The binder covers a patch of strands, loops and flanking helices, mixing aromatic, amide and acidic side chains, on the Flavobacteriales 16S rRNA (guanine(966)-N(2))-methyltransferase RsmD.

Target sequence: MRIISGIKRGQKIIYPKNSNIRPTTDFAKEALFNILNNNYQFSKINVLDLFAGTGNISFEFASRGCKNITCIDINNSIINSLKKSKVKFDFNIKVIQSDALKFLEVCKEDFEIIFCDPPFTFRYYDSIIDKINERNLLKKNGTLIIEHDNNNRFENCYLNKRYGNVNFSFFANE

The starting design is a two-helix minibinder of 68 residues: MKELRRRIIIRKVARAQKRYQKKLKKLYKELKKADDYKKKKEIGQKIMKTRRKMLKTLREAAEELAKL

The two are predicted to dock like this:
């Protein structure tokens, strides 16, 4: 997988060899960022990546000029890989090892974009949505984006975009 | 006495939930008809606000019933 655009365009993203990571396709990522680029000025927004994984989404934001990105993952070897990639690319990204719901409980910052791509075994999507709303973690113009497979459907999203087996569901703030 | 108060709380919640559900059905229809991202997002904001009010009303009723 590669950074598609921006100051690190074309660079490969390195991640742990034995990780069971299923990356977003370059096509799906490009389509997502076309939507976001039309609606946000990346240099002026705060971004939260709740299940950062390889950093695929976070590094794309950083390459495209986003200056305030927070990456969350519970897995220690993923966190170490993110920190190495952060240094390699010279990105100013906050990398925090935490459970996603625990982080949302204590977070004191709000965001224009919160991205959520949990592992397939994750079942607490409603808890994430509810916690973000309860704690007002989305700014007025903000959007929660959940990446999911075709087996999940969300009544309360305002937009769903499907690219093969990948879906992005968009949730407004109140 | 407690049974009457319980019935009053349940009826008020049921009426409120019906009003919120009717509003949600209208908003979902508007969402299907919306032709651009800005309109979809504005409708999405109304959907999220309505669902939060629905949940808050249920939580408040549950707390009231627990005090009986």
């Amino acid at each position: 997988m590669r950074i598609i655009s921006g100051i690190k365009r074309g660079q490969k993203i390195i991640y742990p060899k034995n990780s069971n990571i299923r990356p977003t396709t370059d096509f799906a990522k490009e389509a997502l960022f076309n939507i976001l680029n039309n609606n946000y000025q990346f240099s002026k927004i705060n971004v939260l990546d709740l299940f950062a994984g390889t950093g695929n989404i976070s590094f794309e934001f950083a390459s495209r000029g986003c200056k305030n990105i927070t990456c969350i993952d519970i897995n220690n070897s993923i966190i170490n890989s993110l920190k190495k990639s952060k240094v390699k690319f010279d990105f100013n990204i906050k990398v925090i090892q935490s459970d996603a719901l625990k982080f949302l409980e204590v977070c004191k910052e709000d965001f224009e974009i919160i991205f959520c791509d949990p592992p397939f075994t994750f079942r607490y999507y409603d808890s994430i949505i509810d916690k973000i709303n309860e704690r007002n973690l989305l700014k007025k113009n903000g959007t929660l984006i959940i990446e999911h497979d075709n087996n999940n459907r969300f009544e309360n999203c305002y937009l769903n975009k499907r690219y093969g087996n990948v879906n992005f569901s968009f949730f407004a703030n109140e | 006495m407690k049974e009457l108060r319980r019935r009053i709380i349940i009826r008020k919640v049921a009426r409120a939930q019906k009003r919120y559900q009717k509003k949600l059905k209208k908003l979902y229809k508007e969402l299907k008809k919306a032709d651009d991202y800005k309109k979809k997002k504005e409708i999405g904001q109304k959907i999220m606000k309505t669902r939060r009010k629905m949940l808050k009303t249920l939580r408040e009723a549950a707390e009231e019933l627990a005090k009986l």

All structures and binding outcomes here are predictions, with no experiment behind them. Each mutant is built from the parent, the best design so far. Mutations are always in the binder, in its second helix unless noted, and the residues they contact are the target's.

What happens with K40R and K41R? Binder K40 rests on target L159, while K41 touches Y158 and hydrogen-bonds to target Y40 and the N141 backbone. Predicted affinity rises, making this mutant the parent. R40 bonds to the Y158 backbone, and R41 to T143, Y158 and the backbones of N141 and G142. Arginine's extra donors probably suit these exposed acceptors, though either mutation could be responsible.

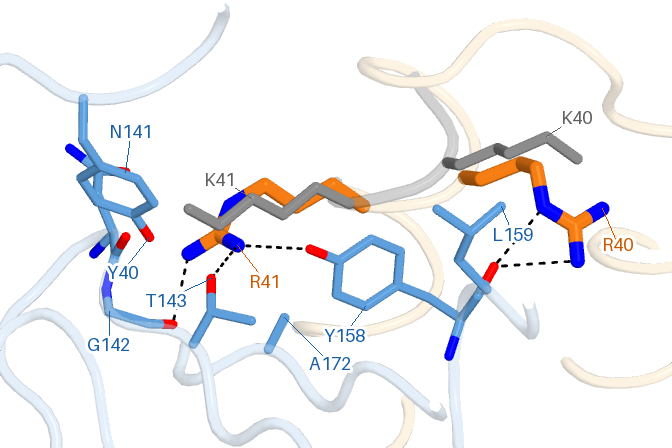
K40R and K41R near target N141, G142 and Y158, with old side chains gray, new ones orange and target residues blue. Only one of the repeated predictions is pictured each time, with dashes for its possible hydrogen bonds; some don't hold up in repeat predictions, and the text doesn't count them.

How do L31F and L55Y fare, replacing a first-helix leucine against target Y158 and a second-helix leucine against D130? The mutant scores far below the parent. It has no reliable modelled placement, so crowding by the larger rings is only a guess.

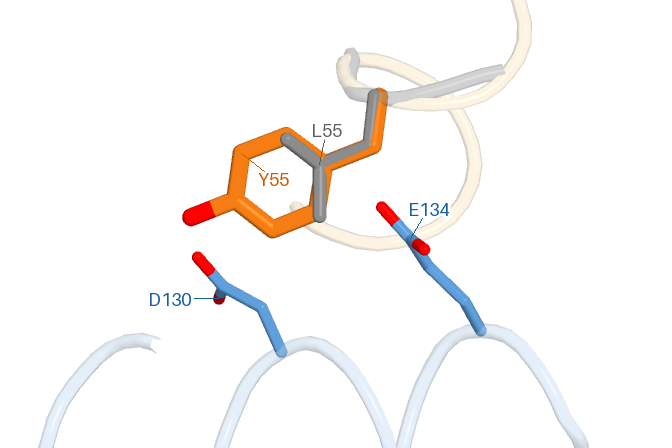
L55Y beside target D130 and E134.

What about L31W with R52L? L31 touches Y158, and R52 has a salt bridge to E174 and a hydrogen bond to N136. Predicted binding is greatly reduced, and no trustworthy complex emerges. Tryptophan may be too bulky, and leucine cannot supply arginine's polar interactions.

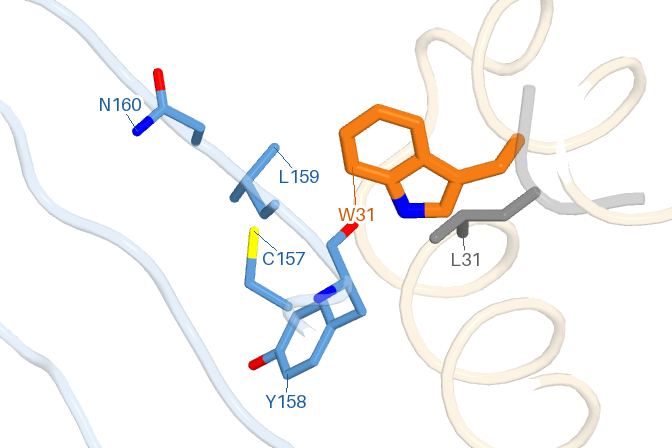
L31W beside target Y158 and L159.

Y37 lies against target N39, Y158 and L159, hydrogen-bonding to Y158, while R51 pairs with D130. What do Y37E and R51Y do? Predicted affinity falls sharply. Neither new residue keeps a steady contact, the binder shifts, and its M48 leaves N133. Giving up two attachment points together may be what moves it.

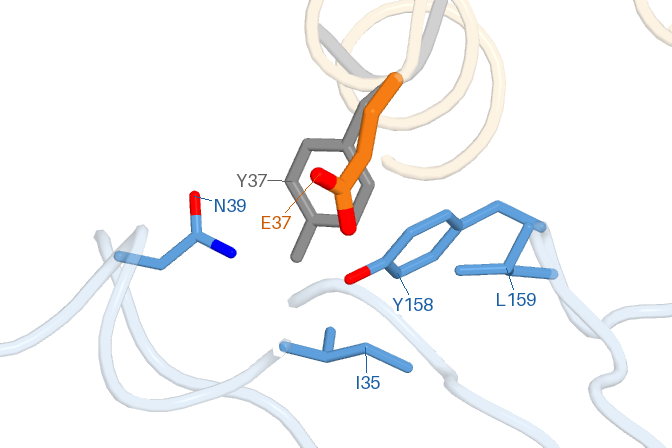
Y37E near target I35, N39, Y158 and L159.

What follows from Y37F, R40E and M48P? Y37 and R40 both hydrogen-bond to Y158, and M48 meets N133 and N156. The combination is predicted to be strongly deleterious, leaving the binder's position uncertain. Proline may disrupt the helix, though the reversed charge and missing hydroxyl could also contribute.

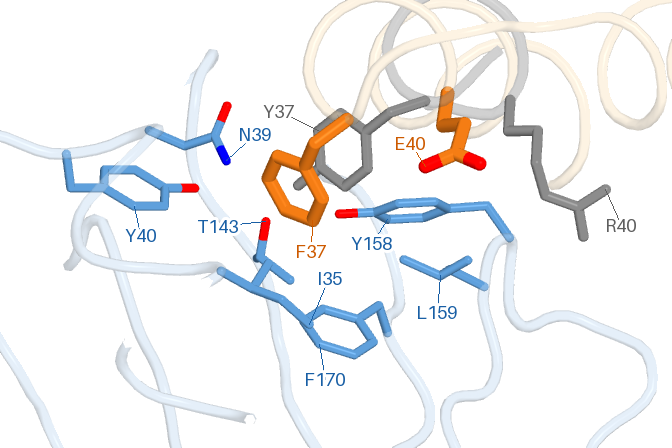
Y37F and R40E near target N39, Y158 and L159.

Q45 touches target N173 and E174, bonding to the N173 backbone, whereas K56 has no lasting partner. How do Q45K and K56Q compare? This mutant scores above the parent and replaces it. K45 bonds to N141 and lies along A172, N173 and E174, while binder Y37 gains a bond to N39 and M48 reaches F171. A positive charge near acidic E174 plausibly helps, but its effect is not separated from that of K56Q.

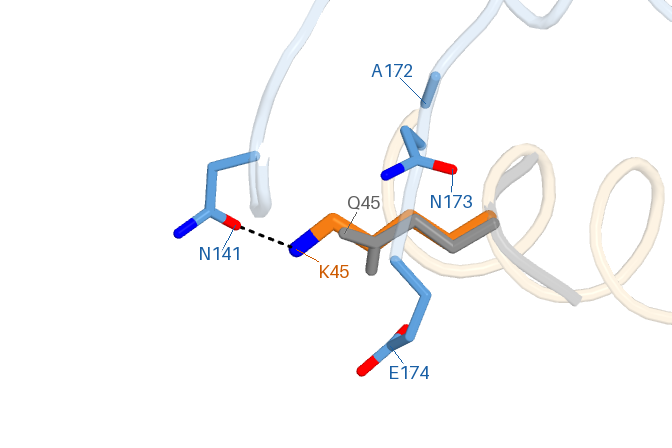
Q45K beside target N141, A172, N173 and E174.

What comes of R41Y together with I8R and Y28R in the first helix? R41 bonds to N141, G142, T143 and Y158, Y28 leans on E155, and I8 makes no steady contact. Predicted binding is improved, and all three mutations are carried forward. Y41 nestles among N141, G142, Y158 and A172, bonding to the G142 backbone and to N173. R28 keeps E155 and adds a bond to N156. A ring with a polar tip may fill the site around Y41 well, although the new arginines could share the credit.

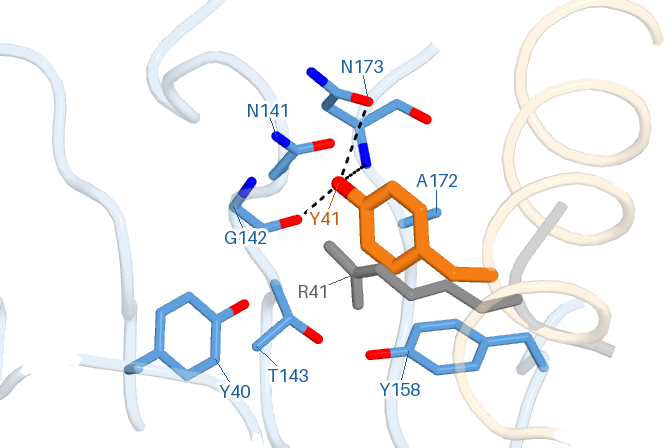
R41Y among target N141, G142, Y158, A172 and N173.

R51 now forms salt bridges with target D126 and D130, while first-helix V13 has no regular partner. What is the effect of V13A and R51M? Predicted affinity falls. M51 only grazes D130, N133 and N156, and binder Y37 and R40 lose some contact with Y158. The missing charge may matter in this combination, but so may the smaller side chain at 13.

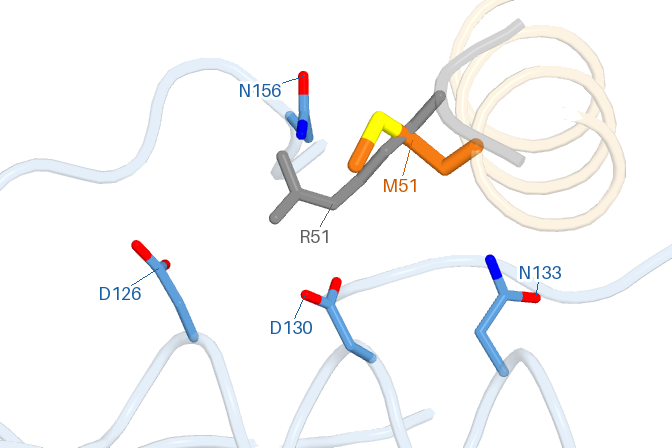
R51M near target D126, D130, N133 and N156.

How does V13A do alongside Y37E and G44S? V13 lacks a target partner, Y37 covers N39, Y158 and L159, and G44 just brushes Y158, A172 and N173. The mutant scores far below the parent. E37 retains only L159, S44 meets Y158 and bonds to the N156 backbone, and binder L31 trades Y158 for N156. Adding a side chain at 44 may disturb the fit despite the new bond.

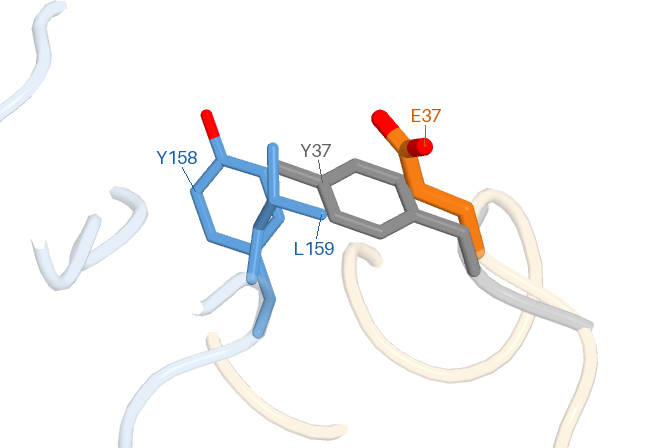
Y37E beside target Y158 and L159.

And G44L with L55R, where the glycine skims Y158 and A172 and the leucine rests on D130? The pair is predicted to be highly deleterious. No dependable arrangement is found, but leucine may need room that the close approach at 44 cannot offer, and L55R may add its own cost.

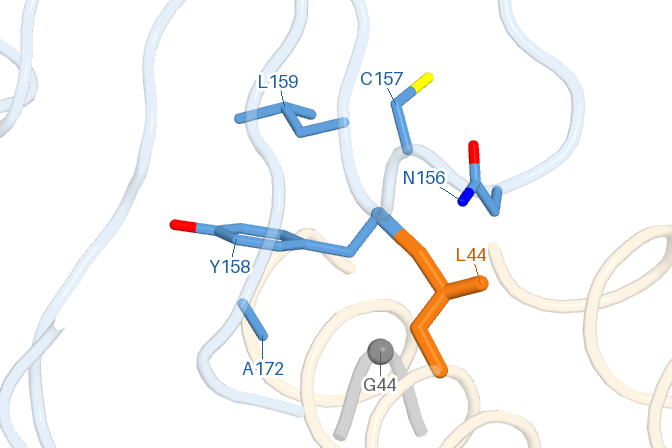
G44L near target N156, Y158 and A172.

What if Y37E and R51M are combined, changing the ring on N39, Y158 and L159 and the arginine paired with D126 and D130? Predicted binding is essentially unchanged, and the parent stays. E37 touches L159 and forms a salt bridge with K161, while M51 makes only glancing contacts. The new bridge may offset the losses, and neither original residue appears indispensable.

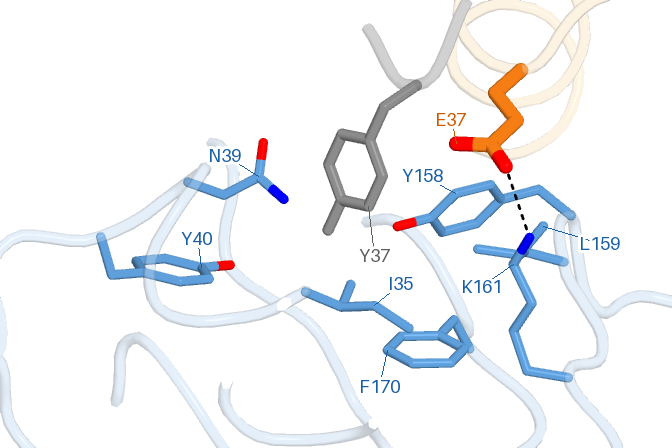
Y37E near target N39, Y158, L159 and K161.

Where does Y37E land when paired with A62R? Y37 sits on N39, Y158 and L159, and A62 has no stable contact. This mutant scores about level with the parent and is not kept. E37 scarcely reaches L159 and K161, R62 finds no partner, and binder L55 gains E134. These contacts do not clearly explain why losing the ring costs so little.

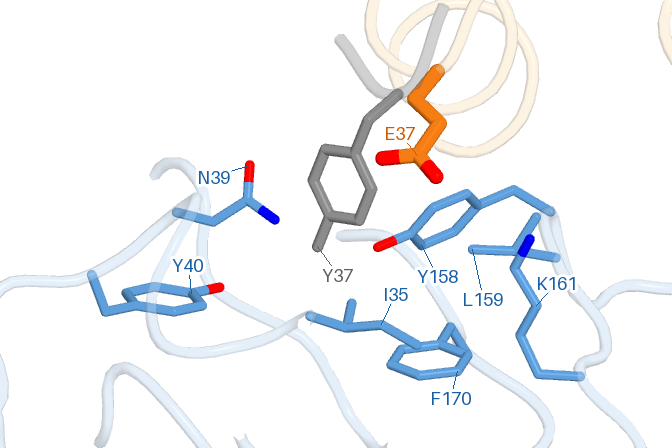
Y37E with target Y158, L159 and K161.

R28 contacts target E155 and N156, and R52 engages N133, N136 and E174. What do R28H and R52K change? They are predicted to be neutral, so the parent is retained. H28 bonds to the E155 backbone, and K52 preserves both the N136 hydrogen bond and the E174 salt bridge. Lysine seems able to do arginine's job here.

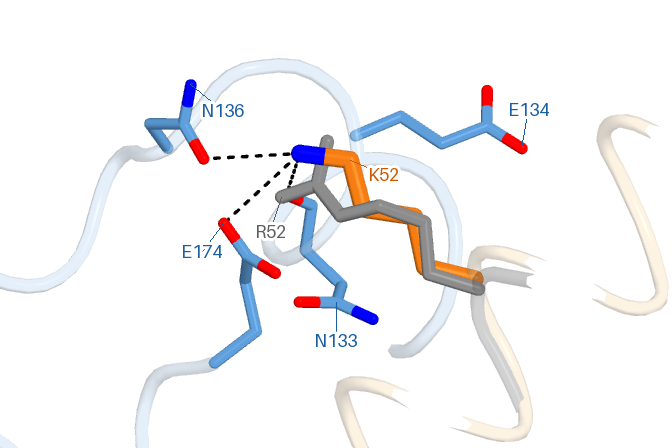
R52K beside target N133, N136 and E174.

How does the binder respond to Y41K, G44S and R51Q? Y41 bonds to G142 and N173, G44 lies close to Y158, and R51 pairs with D126 and D130. Predicted binding is reduced. K41 touches Y158 and A172 without hydrogen bonds, S44 bonds to the N156 backbone, and Q51 has no salt bridges. The serine's new bond apparently cannot cover the combined losses.

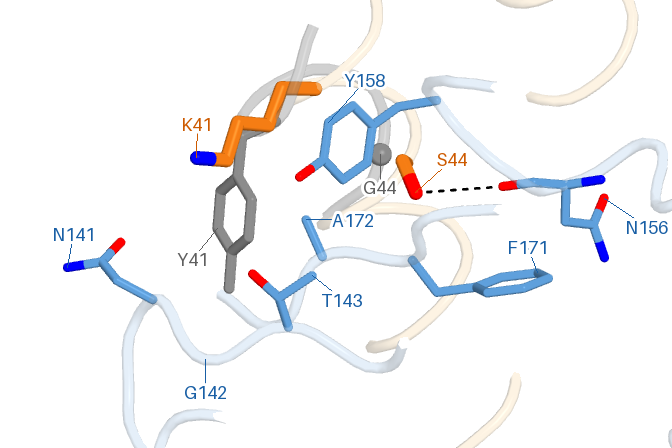
Y41K and G44S near target G142, N156, Y158 and A172.

What if those positions, facing G142, Y158 and the aspartates respectively, take Y41H, G44S and R51Y? Predicted affinity falls steeply, with no credible binding geometry to inspect. A shorter ring at 41, added bulk at 44 and a large uncharged residue at 51 could each play a part.

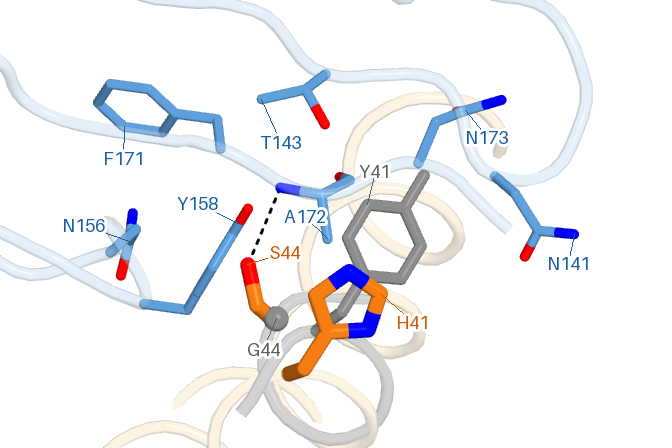
Y41H and G44S near target N141, N156, Y158 and N173.

Y37 lies over target N39, Y158 and L159, and K49 hardly reaches E174. What results from Y37W and K49H? Predicted binding is about the same, and neither is adopted. W37 extends to I35 and F170 and bonds to N39 instead of Y158, while H49 bonds to E174. There seems to be room for a larger ring, but extra contacts need not mean higher predicted affinity.

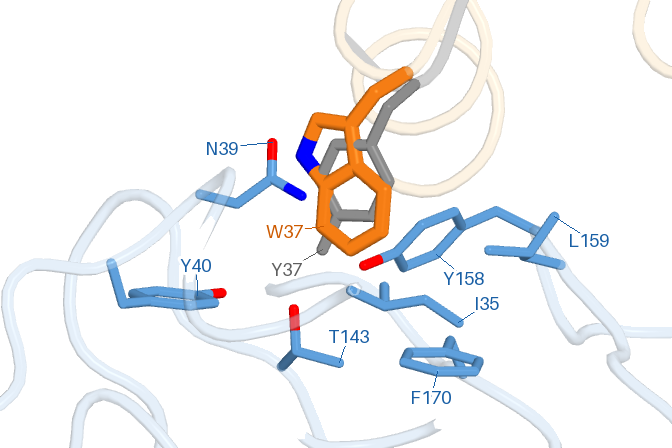
Y37W among target I35, N39, Y158, L159 and F170.

How does Y37W fare with L31F and R52L? L31 and Y37 both touch Y158, and R52 holds N133, N136 and E174. The mutant scores far below the parent and cannot be placed with confidence. Since W37 is tolerated in the previous mutant, suspicion falls on the ring at 31, the lost charge at 52, or both.

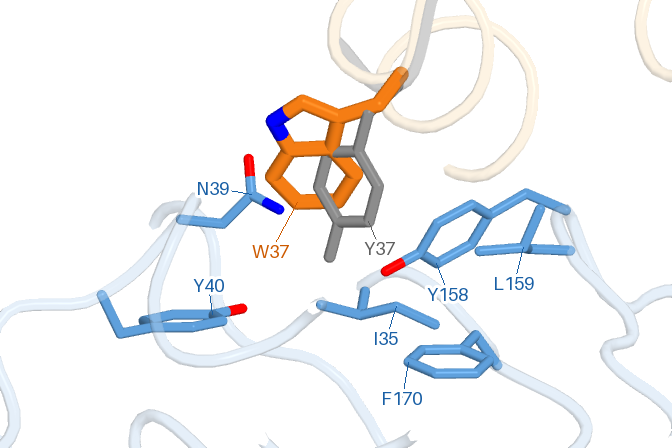
Y37W beside target I35, N39 and Y158.

What do Y37H, R40K and R51Q bring? Y37 and R40 each bond to Y158 and touch L159, while R51 bridges D126 and D130. The set is predicted to be deleterious. H37 bonds to N39, K40 keeps only L159, and Q51 bonds to N156. These contacts probably fail to replace the Y158 hydrogen bonds and the salt bridges when all are lost together.

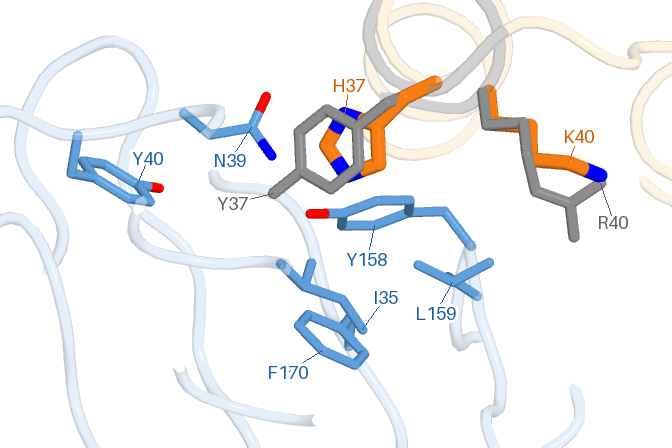
Y37H and R40K near target N39, Y158 and L159.

The best design carries I8R, Y28R, K40R, K41Y, Q45K and K56Q, and scores far above the start with a confidently predicted interface: MKELRRRRIIRKVARAQKRYQKKLKKLRKELKKADDYKKRYEIGKKIMKTRRKMLQTLREAAEELAKL

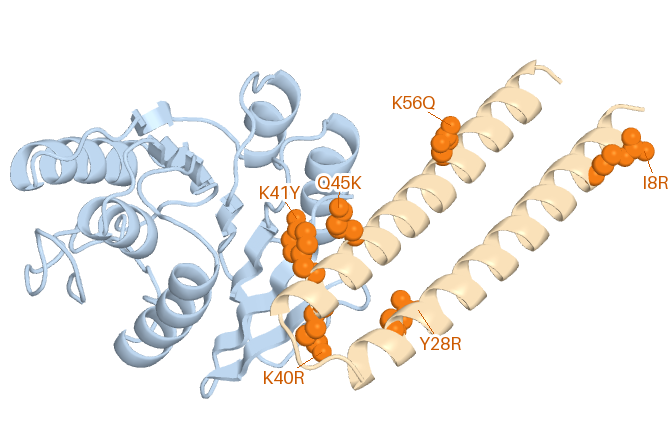
The final complex, with the target pale blue, the binder pale orange and side chains that differ from the start as orange spheres.

The predictions favor a binder that surrounds target Y158 and hydrogen-bonds to the nearby backbone. That means leucine at binder position 31, arginine at 40, tyrosine at 41 and glycine at 44, with arginine or histidine at 28 facing target E155. Position 37 is more permissive, accepting tyrosine, tryptophan and, in some combinations, glutamate. Farther along, binder I47, M48 and L55 supply nonpolar packing, while positive side chains meet the target's acids: K45 and either arginine or lysine at 52 beside E174, and, less strictly, R51 beside D126 and D130.

The predictions argue against aromatic rings at 31, serine or leucine at 44, proline at 48, tyrosine at 51, leucine at 52, and tyrosine or arginine at 55. Each of these appears only alongside other mutations, so its individual cost remains an inference.